Student: The target is the Rieske iron-sulfur subunit of a bacterial cytochrome bc1 complex: MAAETTSFDPSRRAFLVGTCGVAALAAGGFGTALLADDAWAAEGIKRRKNGKVVVRVDKVPALKSDPSRVLLGTVKGTPVAVVREGDSYTALNLRCTHQGATVEGTSDGWKCPLHGSQFALDGDLERGPADSNLAEFKSRWRRKKRRLVVG

The starting design is an 80-residue minibinder: QSPNDYFVQKKREFLARARKLGVSSKLYNKARQETRKIRAIIQKLMANAERLGLSDETIKEITDILFEELAKQLIRDINA

Backbone model:
């Protein structure tokens, strides 16, 4: 009999769920998504059940400056950022147009870590080996509410 | 400085000035699209430079002319 009664213990289970949940959220446990992306991305950013992400641009601290950007993490399987330039807000697909690696932010734009393609903040190609701009990611601007609905 | 790097510099300067002027998002996006047309022209000139007898300096001069005309158009659009 593999009767490890310790494998089911309601008090131990409640303790583990509480501790692991709290520790992971509070300490940013594993993945950067819990500390960097999810924690401050939640301010002004709401993820819908249908996979869309609603960005209330006036409530997102990272979008206060001009120009600026905020990483949304993954939206429907794609790494996405929102970029502000003046009063214009656009969503960018962060997959490099050369071979699909995720581009990383630089001071003035984006750079692919795989082969060094460079893009402007707005996603326009600046240097190859990529040969086209970062794709715009599907979004709708809600002018009256000042919301960008991404996805 | 290559003609490509020169274009990138001129584009950044132009768009920063557009933002400083406080243009609407519609005018800003129009201006951005025009810079894409300029890039396409410059890339074609670079790809055909030997056949057309174009130096890097000539391509940069063409770049200057195109951005000067784009800047004039932006001012007209602001004042329209």
């Amino acid at each position: 009999m593999a009767a490890e009664t310790t494998s089911f213990d309601p008090s131990r289970r409640a303790f583990l769920v509480g501790t692991c949940g709290v520790a992971a959220l509070a300490a940013g446990g594993f993945g950067t998504a819990l500390l960097a992306d999810d924690a401050w991305a939640a301010e002004g950013i709401k993820r819908r059940k249908n996979g869309k992400v609603v960005v209330r641009v006036d409530k997102v601290p990272a979008l206060k400056s001009d120009p600026s950007r905020v990483l949304l993490g993954t939206v429907k399987g794609t790494p996405v950022a929102v970029v502000r330039e003046g009063d214009s807000y656009t969503a960018l697909n962060l997959r490099c147009t050369h071979q699909g690696a995720t581009v990383e932010g630089t001071s003035d734009g984006w750079k692919c870590p795989l082969h060094g393609s460079q893009f402007a903040l707005d996603g326009d190609l600046e240097r190859g080996p990529a040969d086209s701009n970062l794709a715009e990611f599907k979004s709708r601007w809600r002018r009256k509410k000042r919301r960008l609905v991404v996805g | 400085q290559s003609p490509n790097d020169y274009f990138v510099q001129k584009k950044r300067e132009f768009l920063a000035r557009a933002r400083k002027l406080g243009v609407s998002s519609k005018l800003y996006n129009k201006a951005r699209q025009e810079t894409r047309k300029i890039r396409a022209i410059i890339q074609k000139l670079m790809a055909n430079a030997e056949r057309l007898g174009l130096s890097d300096e000539t391509i940069k001069e063409i770049t200057d002319i195109l951005f000067e005309e784009l800047a004039k158009q932006l001012i007209r659009d602001i004042n329209a």

Where do they meet?

Tutor: On an acidic patch of target loops and strands. From binder helix 1, K11 forms salt bridges with target D122 and D124, R12 with target D108 and E126, and R19 with target E85. From helix 2, R32 pairs with target D122 and E136, and R36 with target D124. All structures and binding outcomes here are computed estimates, not measurements.

Student: Taking that design as the baseline, what's the verdict on the binder mutations R32K and R36E?

Tutor: Unfavourable, with weaker predicted binding. Both arginines lie against their acidic partners in the baseline, whereas the mutant cannot be placed reliably. Lysine shortens the reach at 32, and glutamate at 36 probably repels target D124, but either could be responsible.

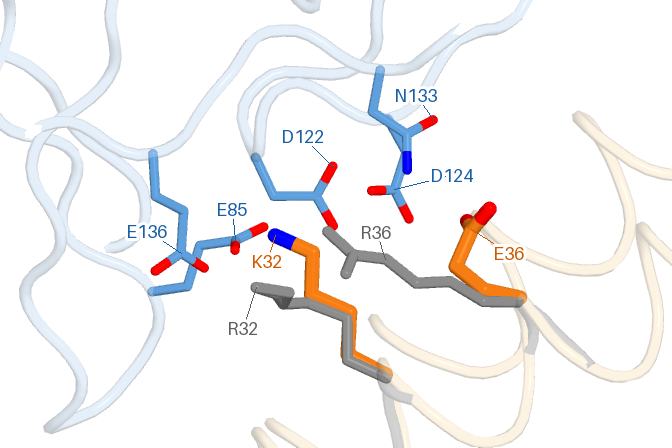
R32K and R36E overlaid on the earlier pose near target D122, D124 and E136, with old side chains gray, new ones orange and target residues blue. These views use one predicted model apiece and draw its polar contacts as dashes; the text counts only contacts that most of the models share.

Student: Describe how the N29K, Q43M mutant binds compared with the baseline.

Tutor: It is predicted to bind far more tightly, and becomes the baseline. On helix 2, N29 hydrogen-bonds to target S88, while K29 only grazes target S88 and T90. Position 43 makes no lasting contact as either residue. Elsewhere, binder R19 gains packing against target P67. Extra positive charge may suit this acidic surface, but the contacts don't explain so large a gain.

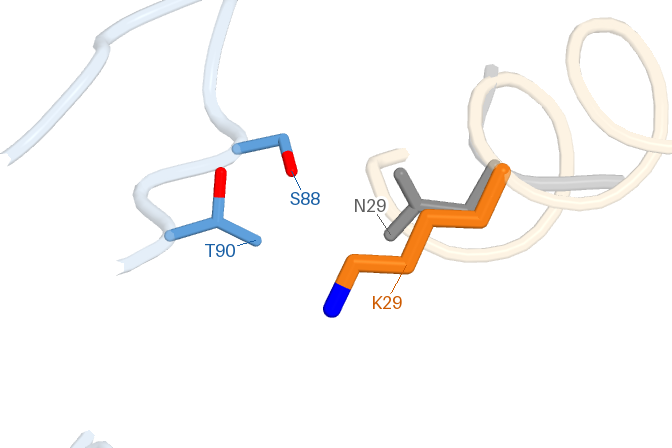
N29K beside target S88 and T90.

Student: Does R36K with R39Q compromise binding?

Tutor: Yes, severely, in the prediction. On helix 2, R36 pairs with target D124 and R39 rests against target L125; the mutant has no dependable binding position. Lysine keeps the charge at 36, so the loss may reflect arginine's longer reach and broader hydrogen bonding there, the change at 39, or both.

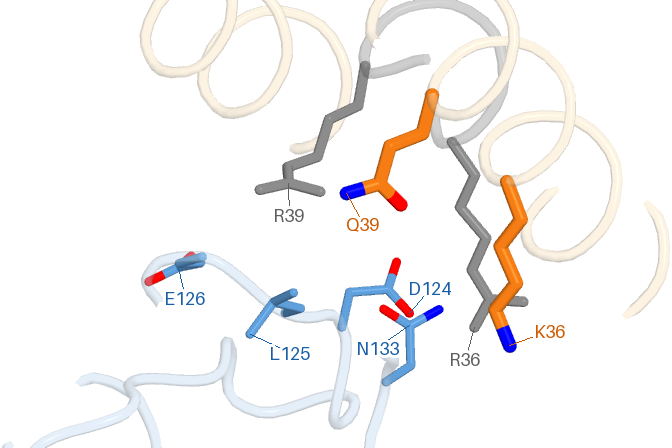
R36K and R39Q near target D124 and L125.

Student: Does R12K with R36N improve binding?

Tutor: No, it makes predicted binding much worse. R12 on helix 1 spans target D108 and E126, which lysine may do less well, while asparagine at 36 has no charge to offer target D124. That is inference, since the mutant's placement is uncertain.

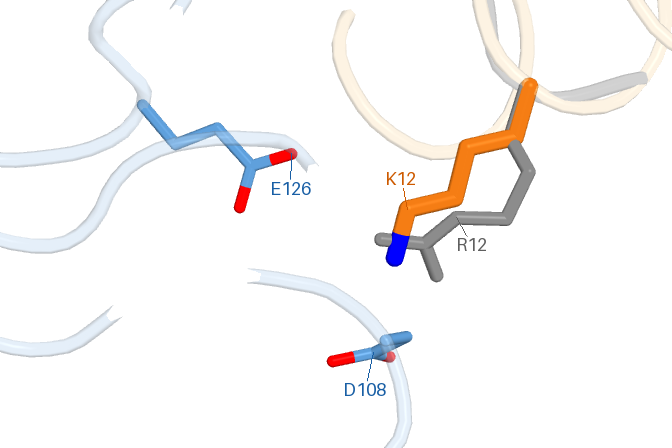
R12K overlaid on the earlier pose, with target D108 and E126.

Student: Tell me what K11R with A71D does to affinity.

Tutor: It raises predicted affinity greatly, so both join N29K and Q43M in the baseline. On helix 1, R11 keeps lysine's salt bridges to target D122 and D124 and adds packing against the latter. Position 71, on helix 3, has no stable target contact before or after. Arginine's flat, charged tip plausibly fits the neighbouring aspartates better, though neither mutation is tested alone.

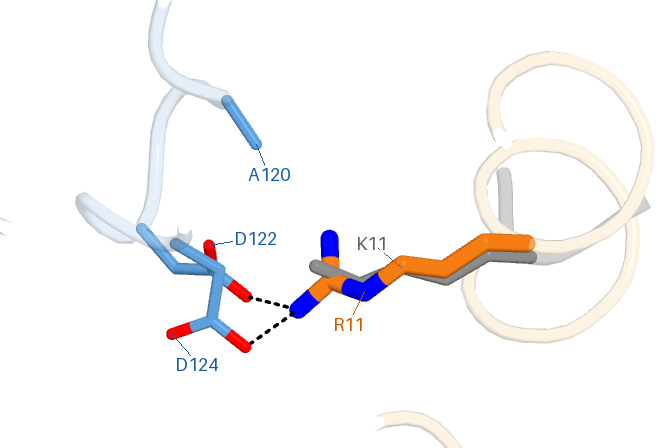
K11R with target A120, D122 and D124.

Student: Say whether Y28R with R36Y raises binding.

Tutor: It doesn't; it lowers predicted binding sharply. Y28 on helix 2 lies against target E85 and hydrogen-bonds to it, and R36 pairs with target D124. No clear arrangement emerges for the mutant. Net charge is unchanged, which suggests that where the arginine sits matters.

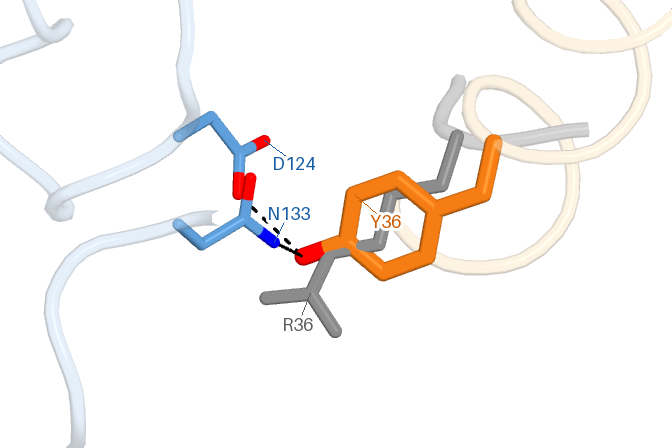
R36Y near target D124 and N133.

Student: What's the verdict on Y28F with R39Y?

Tutor: Very unfavourable, with much weaker binding expected. Phenylalanine lacks the hydroxyl that Y28 offers target E85. R39 rests on target L125 and hydrogen-bonds to its backbone, a geometry a rigid tyrosine ring may not reproduce. The mutant's own contacts are too uncertain to describe.

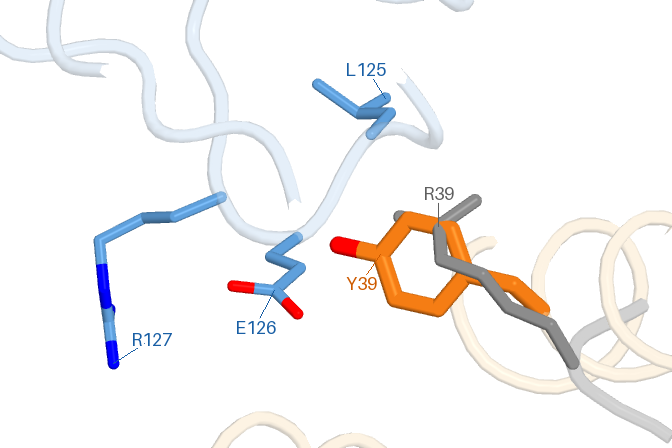
R39Y beside target L125, E126 and R127.

Student: How does the R12H, R32Y mutant bind compared with the baseline?

Tutor: Far more weakly, as modelled. In the baseline, R32 hydrogen-bonds to the backbone of target D122 and forms salt bridges with target D122, D124 and E136, while R12 engages target D108 and E126. The mutant finds no convincing fit, probably because largely uncharged rings cannot sustain those networks.

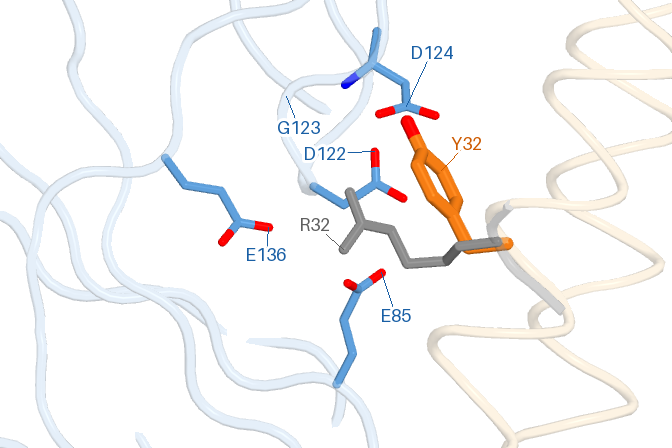
R32Y overlaid on the earlier pose, with target D122, D124 and E136.

Student: Does S25E with R36E compromise binding?

Tutor: Yes, predicted binding falls steeply. S25 on helix 2 sits against target S88, and R36 against target D124. The mutant's position is unresolved, but adding glutamates that face an acidic surface, while removing a salt bridge, likely causes repulsion.

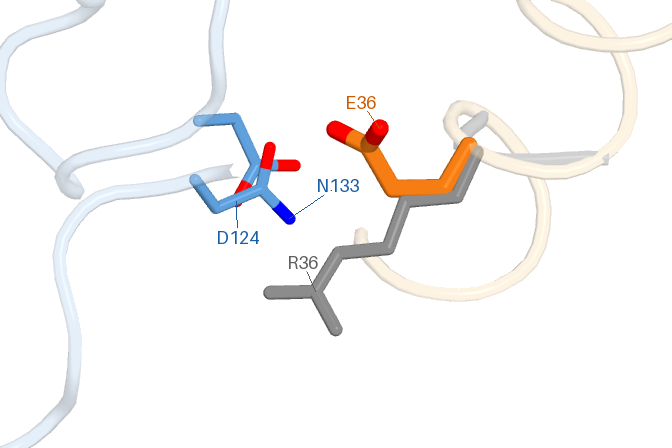
R36E overlaid on the earlier pose, near target D124 and N133.

Student: Does R19E with R36G improve binding?

Tutor: No, computed binding is far worse. R19 on helix 1 pairs with target D66 and E85 and lies along target P67 and G86. Glutamate would meet like charges there, while glycine at 36 offers target D124 no side chain and may loosen helix 2. There is no trustworthy mutant complex to check this against.

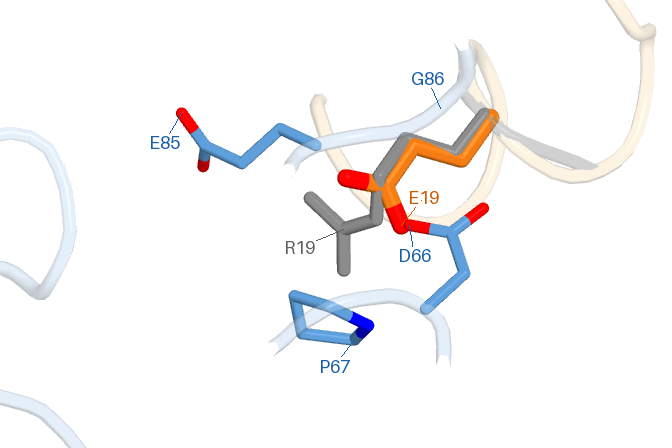
R19E overlaid on the earlier pose, among target D66, P67, E85 and G86.

Student: What does L15A with K29L do to affinity?

Tutor: It lowers predicted affinity a great deal. L15 on helix 1 only brushes target D122, as K29 does target S88, yet the mutant has no well-defined placement. Such light contacts don't explain it. L15 may support the binder's fold, or the charge at 29 may act at a distance.

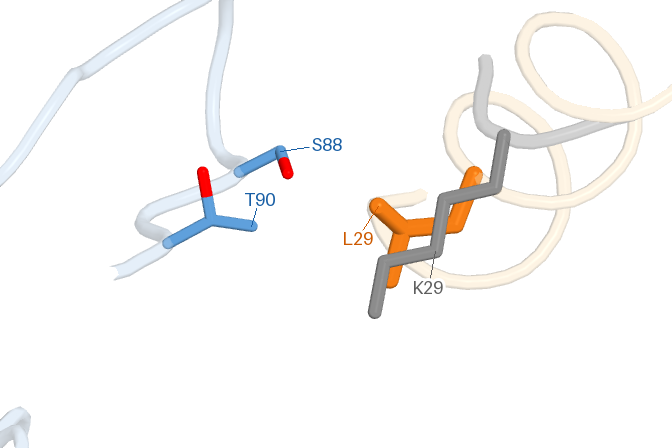
K29L near target S88 and T90.

Student: Say whether D5Y with V8K raises binding.

Tutor: It doesn't; expected binding drops heavily. On helix 1, D5 forms a salt bridge with target R127, and V8 nestles against target E126. Tyrosine cannot make that bridge, and lysine may fit poorly in valine's place despite the nearby acid. Where the mutant would sit is unclear.

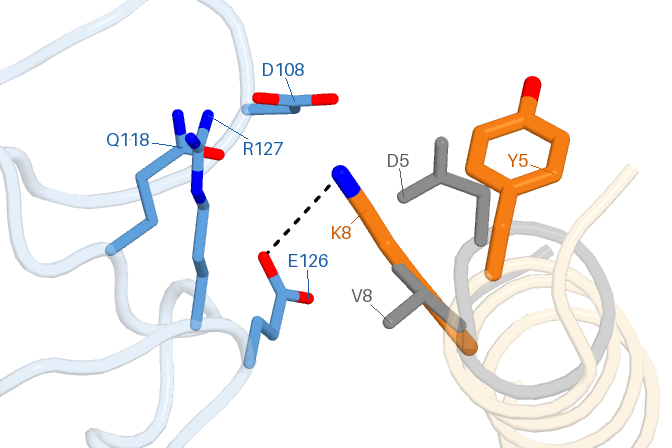
D5Y and V8K with target D108, E126 and R127.

Student: What's the verdict on D5S with R39S?

Tutor: Unfavourable, with far weaker predicted binding. Neither serine holds a contact, so the bridge to target R127 and the hydrogen bond and packing at target L125 disappear. Serine is probably too short. Binder R19 also leaves target P67, and binder R32 loses its bridge to target D124.

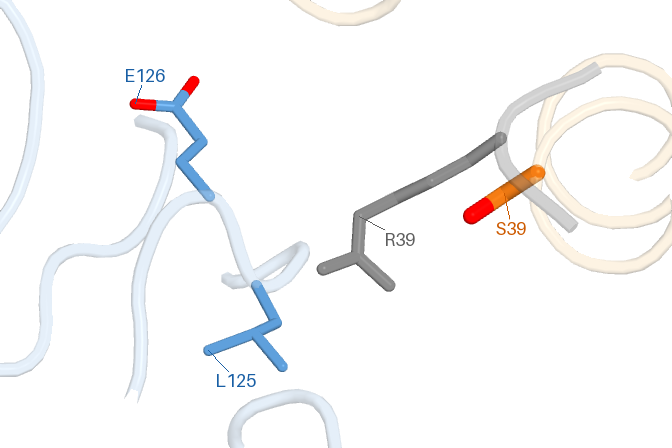
R39S beside target L125 and E126.

Student: Describe how the N4Q, S25L mutant compares with the baseline.

Tutor: It is predicted to bind much more weakly. Q4 on helix 1 keeps asparagine's hydrogen bond to the backbone of target E126, and L25, like serine, rests on target S88. The losses lie elsewhere: binder R19 comes off target P67, and binder Y28 loses its hydrogen bond to target E85. The larger side chains may nudge the helices out of position.

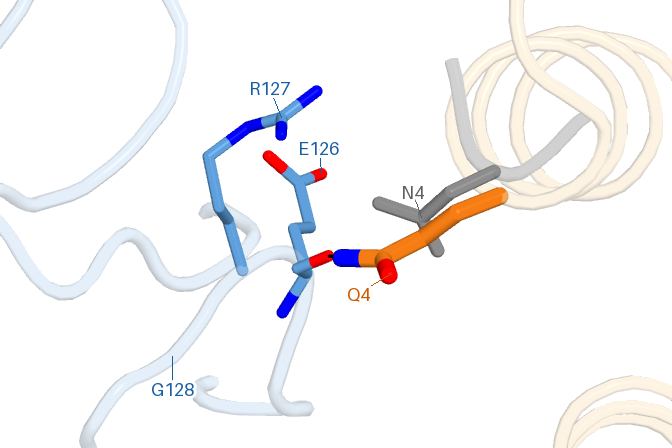
N4Q with target E126, R127 and G128.

Student: Does R11E with R36S compromise binding?

Tutor: Yes, by a wide predicted margin. R11 and R36 converge on target D124, with R11 also bridging to target D122. The mutant cannot be positioned with confidence, plausibly because those aspartates lose positive partners and face a glutamate instead.

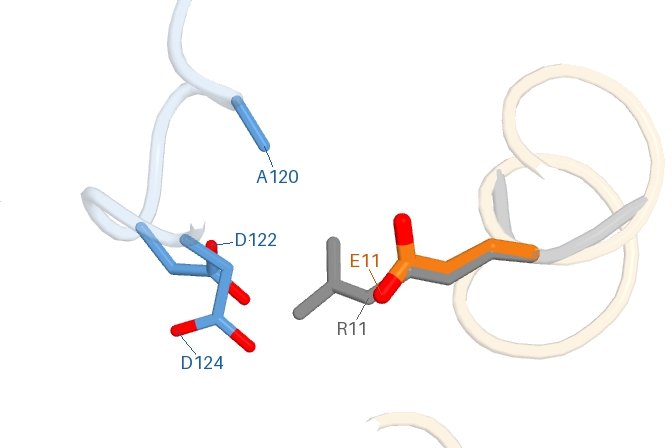
R11E overlaid on the earlier pose, near target A120, D122 and D124.

Student: Does Y28F with R32K improve binding?

Tutor: No, it makes modelled binding much worse. F28 still lies against target E85, but without the hydrogen bond. K32 keeps its packing and salt bridge at target D122 and picks up target E85, but loses target D124, E136 and the backbone hydrogen bond. Binder R19 also loses its bridge to target E85. Even conservative mutations appear to unsettle this shared network.

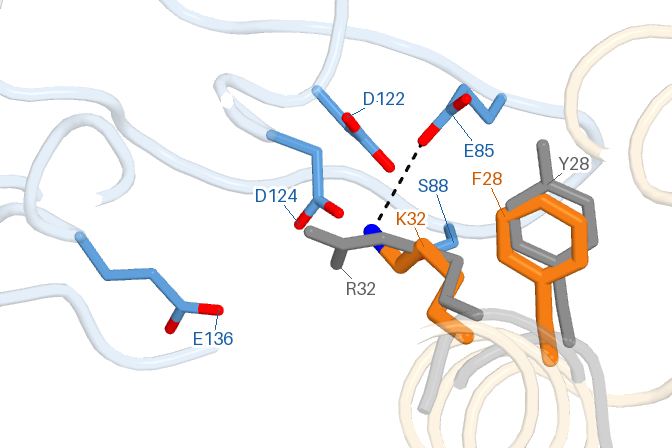
Y28F and R32K among target E85, D122, D124 and E136.

Student: Which design is best overall?

Tutor: The one carrying K11R, N29K, Q43M and A71D, with a confidently modelled interface and far better predicted binding than the start: QSPNDYFVQKRREFLARARKLGVSSKLYKKARQETRKIRAIIMKLMANAERLGLSDETIKEITDILFEELDKQLIRDINA

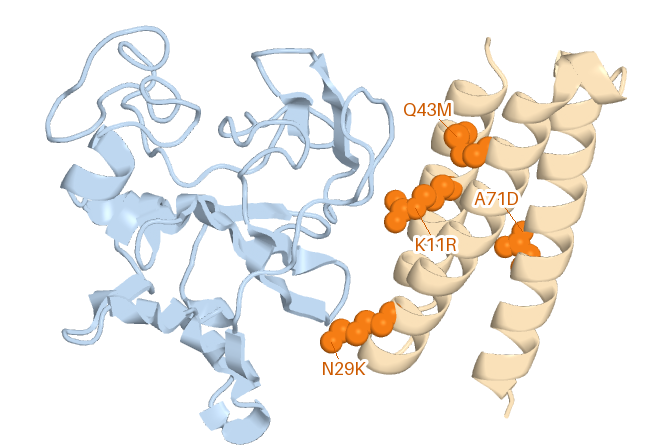
The final complex, with the target pale blue, the binder pale orange and the side chains that differ from the start as orange spheres.

Student: So what does this target want from a binder?

Tutor: The predictions favour two helices presenting arginines to its acids: R11, R32 and R36 around target D122 and D124, R12 at target D108 and E126, and R19 at target D66 and E85. They also favour R39 reaching the backbone of target L125, tyrosine at 28 for target E85, an acid at 5 for target R127, compact side chains at 4, 8 and 25, and lysine at 29.

They argue against acidic, short or aromatic replacements for those arginines, against substituting lysine for them, and against added bulk at the edges of the site. Because every mutation comes paired with another, each single-position preference is an inference, but the overall pattern favours positive charge with the reach and shape to meet particular target acids.